# Fitting a nanobody to epoxyqueuosine reductase

This site on epoxyqueuosine reductase poses a mixed chemical problem. Greasy leucines and prolines lie among lysines and acidic side chains, and a binder has to cover the former while accommodating charges that are comfortable in water. All structures and binding changes here are computed, and none is confirmed by measurement.

The target: MNLENQIKEFATVNGFQLFGVAGISDLEEVEFPEGRGLEKPSEFMKRAGIEDAKSIIILGMVIWDEGMNMAINAVGGDFSGGGSEYYNLYYEAIETRGWRVGDLIFRELGFKTVPSPTIHLKVAAHLAGLGFIGHNTQVITPEYGPRVRWIALFTTAPLEKGTPFTRDLCAEQPLCKDGSLCVKKCPYRAIIPGPSQGVEPGKKVIYDKCVVAHEFDPVADEKWQKYIRQITERGFMECTICNLSCPYGNIVDEKIAPAKRGQ

The starting nanobody: EVQLVESGGGLVQPGGSLRLSCAASGGIFSTSIRGWFRQAPGKEREFVAAIYVLFDAAAYADSVKGRFTISADNSKNTAYLQMNSLKPEDTAVYYCAKDPHPPSGDWGQGTLVTVSS

In silico complex, binder last:
Amino acid sequence: MNLENQIKEFATVNGFQLFGVAGISDLEEVEFPEGRGLEKPSEFMKRAGIEDAKSIIILGMVIWDEGMNMAINAVGGDFSGGGSEYYNLYYEAIETRGWRVGDLIFRELGFKTVPSPTIHLKVAAHLAGLGFIGHNTQVITPEYGPRVRWIALFTTAPLEKGTPFTRDLCAEQPLCKDGSLCVKKCPYRAIIPGPSQGVEPGKKVIYDKCVVAHEFDPVADEKWQKYIRQITERGFMECTICNLSCPYGNIVDEKIAPAKRGQ
Amino acid sequence: EVQLVESGGGLVQPGGSLRLSCAASGGIFSTSIRGWFRQAPGKEREFVAAIYVLFDAAAYADSVKGRFTISADNSKNTAYLQMNSLKPEDTAVYYCAKDPHPPSGDWGQGTLVTVSS
């Protein structure tokens, strides 16, 4: 009978594994010194016509799940991240699923609800208590590690906000005690060592060194080819090493791998 | 349905050596982290060693560094803990683990190591 539980059910049946609530004012007070297309909650609410929103719902979708594995196999032939077609699959999926959840909240429960991909989703997930922003700049969740992508829903539904995630999962990890694996194993040395909390995005990842951000061309630059693969005629596996080398990055494999080759 | 079975425990004199083995089945091991933890009577379980073979990385508790070596053989789905220069303080039940990240992780039933004269 709980309003939150009804909304959680809408999210679950639409393919989200994580649900939380962030406070609008809490996220509004976060500074974004290098706003890379990010909107403060108030800016989004005004632009989207939902200035009476009371809550920010944060939804998490596990990437590299069985459905995405099947889609990648249809496009590229094996389970790999990267390329424009893989990139589009999970971004289009999360936005479409988020819209459907918002539509259900409006039509079934009567609350105005608008999806937003443009607020600082990682900080919102942290404020909602869903995970720790790790040294690789991803939200590391206890349930799924860093293999989660996020969408927000602004809603007039009056929901109780969560509290910020308090564990430092990177500090708890023995394999990262003498320097994080994501930093040490980045083949481009694109990640500045140390905590990500309170650090500008441009000061944590060196943009000119990260192959994902550098518009990599694997045909033109042979040194990058060993880190990405062409999986379709136009699609390449983007670099996922900072997610995979994270010790929490393997949590999902057992939960979403219904069959193993080489077994 | 991951199953982990430890072996190689026993009674050994101080300064001696033992090699623990952890045979595994029912999971994905090529990308897994393998670990060893131990629990002495009346104490909480503590971290001993971990290895992430895919990225050529290992970690050790300070109390065992230099004396213990973790390794894994993915062709046999087996992890090992070579324990040298054993001390009475190393007496404990040793547990192997696969991806030991709360709330997840898989654990063996344990093997007893006793170091005494």

Numbering runs sequentially along each chain, with no antibody scheme. Every residue named below with a number above 117 is the target's. Each variant is built on the current lead, initially the starting nanobody.

## CDR2 and its neighboring loops

What's the likely effect of F55T? The binder's F55, in CDR2, rests against target K185, L244 and S245, and its backbone hydrogen-bonds to K185. The prediction is a large loss in binding. The variant cannot be placed reliably, and threonine is plausibly too small and polar for this patch.

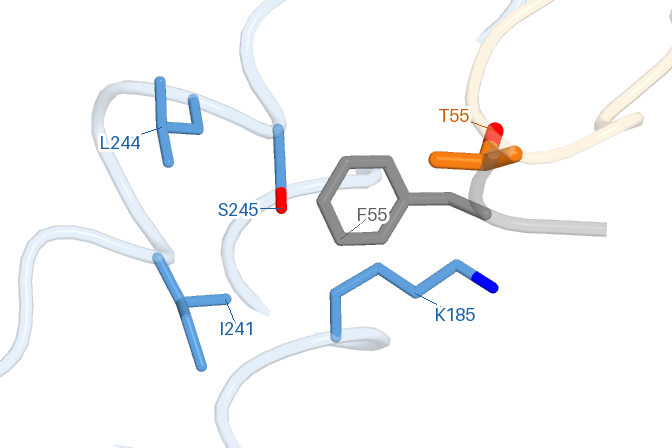
F55T beside target K185, I241, L244 and S245, with the old side chain gray, the new one orange and the target blue. Only one of the repeated predictions is pictured each time, with dashes for its possible hydrogen bonds; only those that persist from model to model count as bonds in the text.

Which way, if any, would I33L+Y52D+D56R+S104R move binding? I33 touches target L175 and P247, while Y52 meets S245 and hydrogen-bonds to the L244 backbone. D56 grazes K185, and S104 has no lasting partner. Predicted binding moves sharply downward. No dependable structure emerges, though losing the tyrosine ring and putting arginine near a lysine are both suspects.

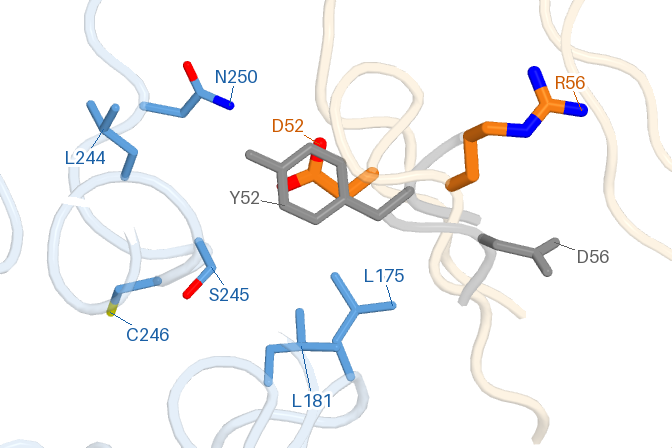
Y52D and D56R with target L181, L244, S245 and N250.

Does G27S+S32N+D56L+P103E reduce affinity? G27, S32 and D56 only brush target E254, N250 and K185, respectively, and P103 holds nothing steadily. Yes, predicted affinity falls a long way. The binder's placement becomes uncertain, and such light original contacts do not explain why.

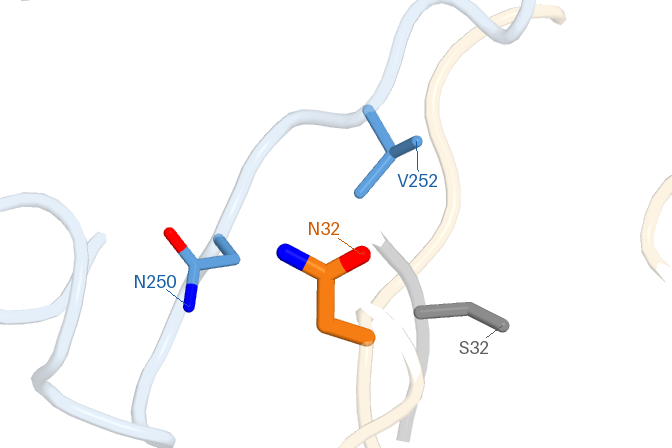
S32N near target N250 and V252.

What does G27L+I28M+Y52S+F55N mean for binding overall? Besides peripheral G27, it changes I28, which lies against target D253 and E254, and both aromatics at L244 and S245. Modelled binding is greatly reduced. There is no trustworthy geometry, but two small polar replacements probably leave that patch poorly covered.

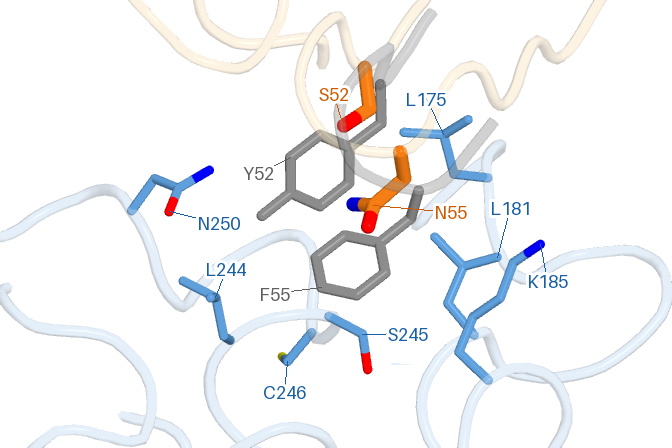
F55N and Y52S, overlaid on the current lead's pose, with target K185, L244 and S245.

Does I28A+T31L+Y52Q+S104T make the binder less sticky? I28 and Y52 have the partners described above, T31 hydrogen-bonds to target N250 and D253, and S104 is unengaged. Yes, it is predicted to be much less sticky. The binder shifts, A28 hardly reaches E254, and L31 touches N250 without threonine's hydrogen bonds. Q52 still bonds to the L244 backbone, so that bond alone seems insufficient.

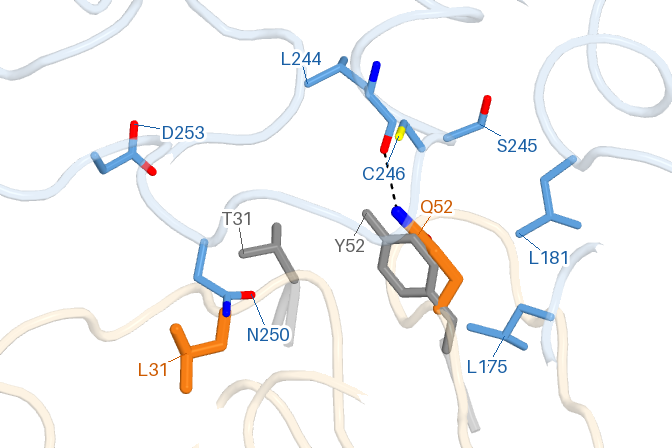
Y52Q and T31L with target L181, L244, N250 and D253.

## The charged flanks

What effect is A57H likely to have? The binder's A57, in CDR2, sits against target L181. The model shows no real change in binding, and the swap is not kept. Histidine retains L181 and adds packing and a hydrogen bond to the L175 backbone, while A59 loses P174. The gains and costs may cancel.

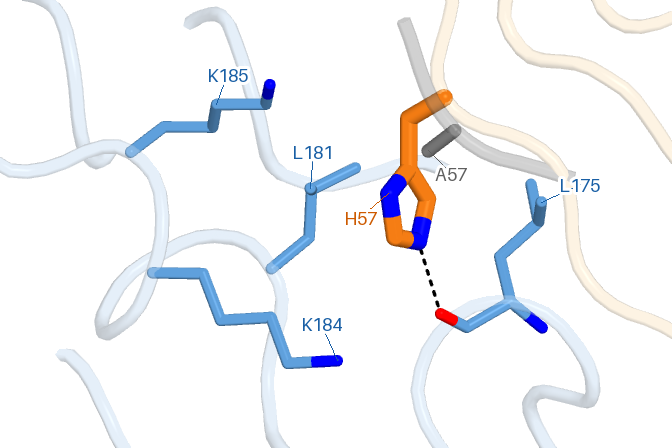
A57H among target L175, L181, K184 and K185.

In what direction would F55L move binding, given the ring's contacts with target K185, L244 and S245? Predicted binding stays about put, as does the current lead. Leucine touches L181, K185, W224 and S245. Set beside threonine, this suggests that hydrophobic bulk matters more here than aromaticity.

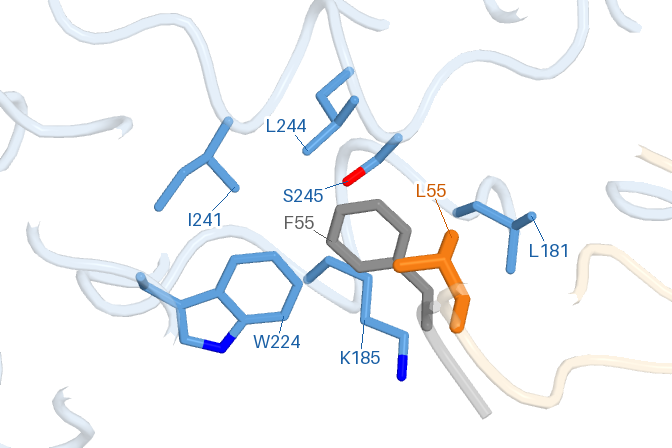
F55L with target L181, K185, W224, L244 and S245.

Does I28F+I33E+K98E+S104G lower affinity? I28 contacts target D253 and E254, I33 covers L175 and P247, K98 forms a salt bridge with E254, and S104 has no regular contact. Yes, computed affinity drops steeply, with no clear binding arrangement. Likely liabilities are one carboxylate on a greasy surface and another facing E254.

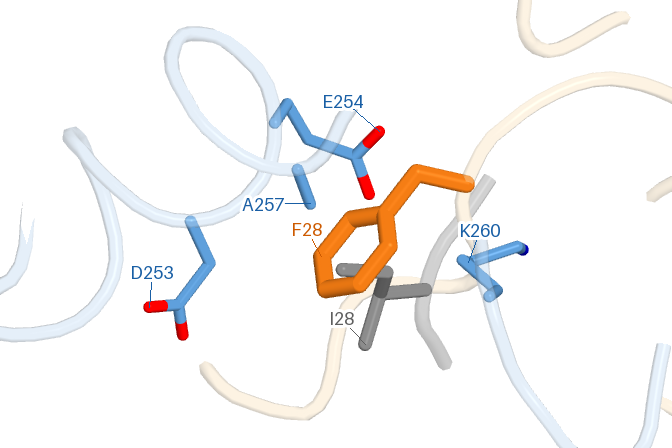
I28F, overlaid on the current lead's pose, with target D253, E254, A257 and K260.

How would we sum up A57E, which replaces the small alanine on target L181? Predicted binding is enhanced, and this variant becomes the current lead. Glutamate keeps the L181 contact and forms salt bridges with K184 and K185. Elsewhere, Y52 gains N250, L54 gains W224 and D99 gains I251. Since histidine brings no benefit here, charge pairing is the likely reason.

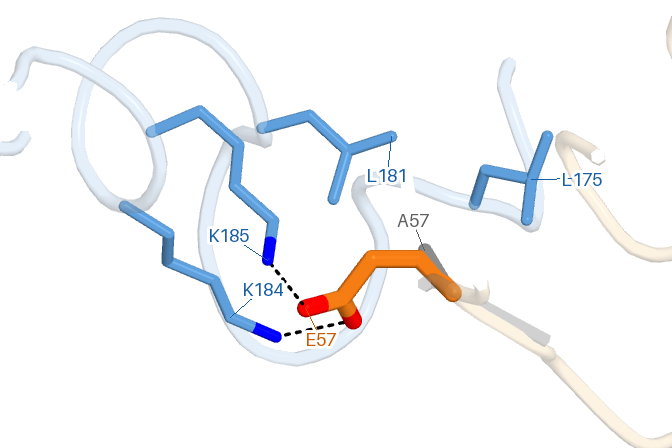
A57E among target L175, L181, K184 and K185.

## Position 52 and the surrounding loops

With E57 in place, does Y52H make the binder less sticky? The tyrosine now nestles against target L244, S245 and N250, still bonding to the L244 backbone. Yes, far less sticky in the model. Histidine hydrogen-bonds to the backbone of L244 and S245, but the binder shifts, and CDR1 loses I28's hold on E254 and T31's bond to N250. Satisfying the shorter side chain may cost contacts elsewhere.

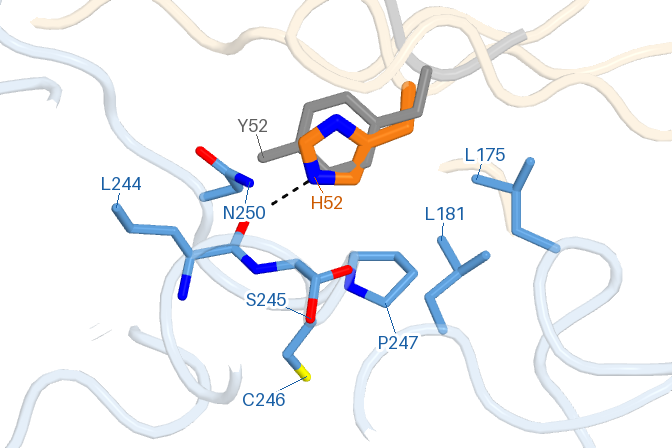
Y52H with target L181, L244, S245 and N250.

What's the likely effect of Y52I, replacing that same ring and its hydrogen bond? A large loss in binding is predicted, and the binder finds no convincing position. Branched, nonpolar isoleucine probably matches neither the shape nor the polarity of this spot.

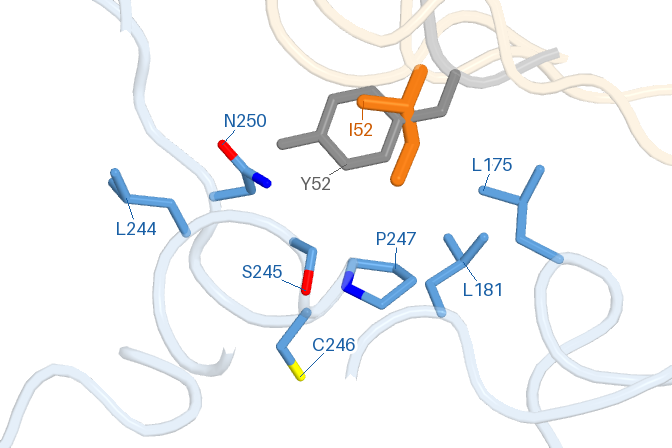
Y52I with target L244, S245, P247 and N250.

Where would G27I+L54F+F55M+K98G take binding? G27 skims target E254, L54 and F55 both lean on W224 and L244, and K98 pairs with E254. The prediction is steeply downward. F54 and M55 keep L244 but lose W224, the salt bridge disappears, and the binder shifts, loosening CDR1. Losing K98 may matter, though no variant isolates it.

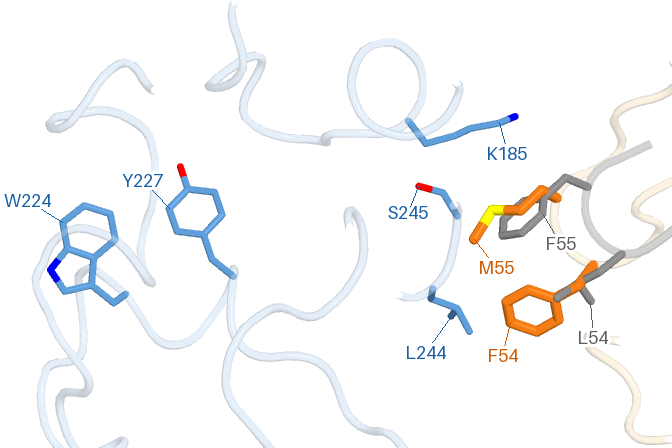
F55M and L54F with target K185, W224, L244 and S245.

Does G27H+A59V+D99V+P102H reduce affinity? A59 lies on target P174 and L175, while D99 bonds to N250, touches I251 and sits near like-charged E254. G27 and P102 make only glancing contacts. Yes, expected affinity falls heavily. With the complex unresolved, crowding at 59 and a lost hydrogen bond at 99 are only guesses.

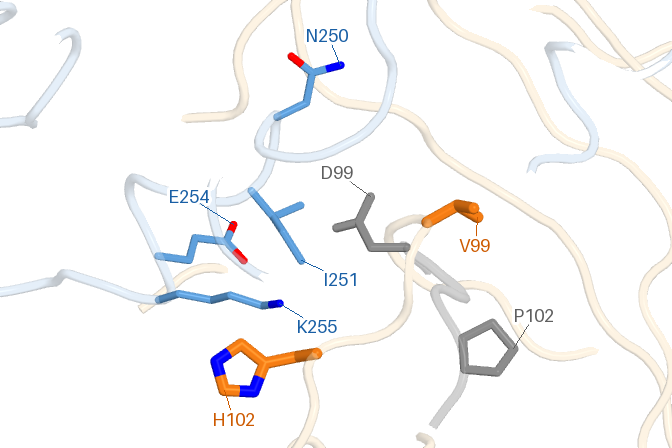
D99V and P102H with target N250, I251, E254 and K255.

What is the net consequence of Y52F, which removes the hydroxyl from the tyrosine bonded to target L244? Predicted binding is reduced, though less severely than with isoleucine. Phenylalanine contacts S245 and P247 but makes no hydrogen bond, suggesting that ring and hydroxyl both contribute.

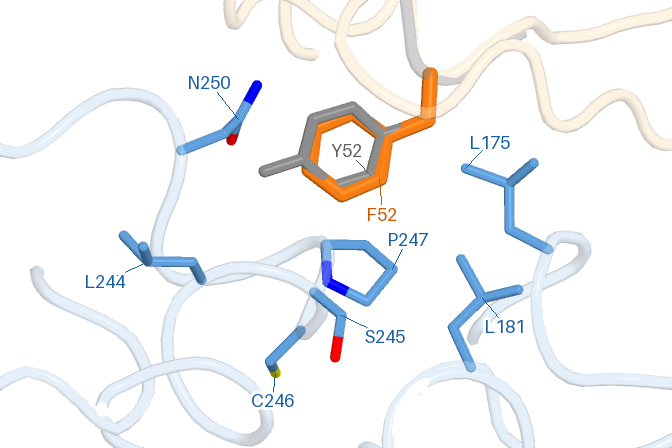
Y52F with target L244, S245, P247 and N250.

Does Y52H+D99H+H101F+P102T leave the binder less sticky? Y52 bonds to target L244, and D99 to N250, close to E254. H101 bonds to N250 and the P247 backbone while touching Y248 and I251, and P102 grazes R167. No, it is predicted to be stickier, and it becomes the current lead.

H52 bonds to N250 and the L244 backbone. In CDR3, H99 replaces the like-charge encounter with a hydrogen bond to E254, F101 settles against Q173, P174 and Y248, and T102 meets E143 and I251. Unchanged S104 gains bonds to E143, although I33 loses some packing and K65 its salt bridge to D178. Because Y52H alone fares badly, the CDR3 swaps as a group probably offset or accommodate it, but none can take sole credit.

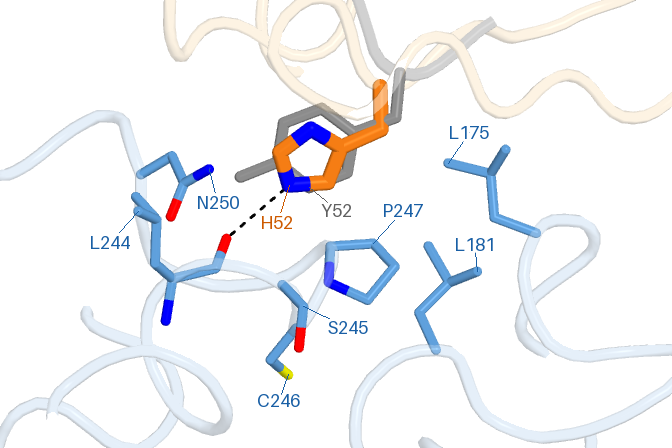
Y52H in the combined variant, with target L181, L244, S245 and N250.

## The whole interface

The best design carries Y52H+A57E+D99H+H101F+P102T and is predicted to bind far better than the start, with a confidently modelled interface.

Its sequence: EVQLVESGGGLVQPGGSLRLSCAASGGIFSTSIRGWFRQAPGKEREFVAAIHVLFDEAAYADSVKGRFTISADNSKNTAYLQMNSLKPEDTAVYYCAKHPFTPSGDWGQGTLVTVSS

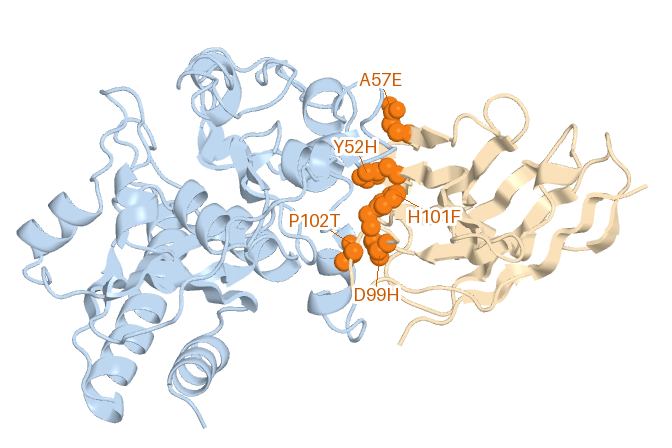
The final complex, with the target pale blue, the binder pale orange and the changed side chains as orange spheres.

The predictions favor a hydrophobic center flanked by matched charges. On the binder, that means a bulky nonpolar residue at 55, phenylalanine or leucine, and glutamate at 57 facing target K184 and K185. Position 52 does best with a ring that can hydrogen-bond to the L244 backbone: tyrosine, or histidine when accompanied by the remodelled CDR3.

Evidence elsewhere comes from grouped swaps and is less certain. It favors keeping I28, T31 and I33 in CDR1, presenting K98 and H99 to target E254, and packing F101 and T102 against the nearby surface. The predictions argue against a small polar residue at 55, a side chain lacking either ring or donor at 52 and, more tentatively, acids at 33 or 98.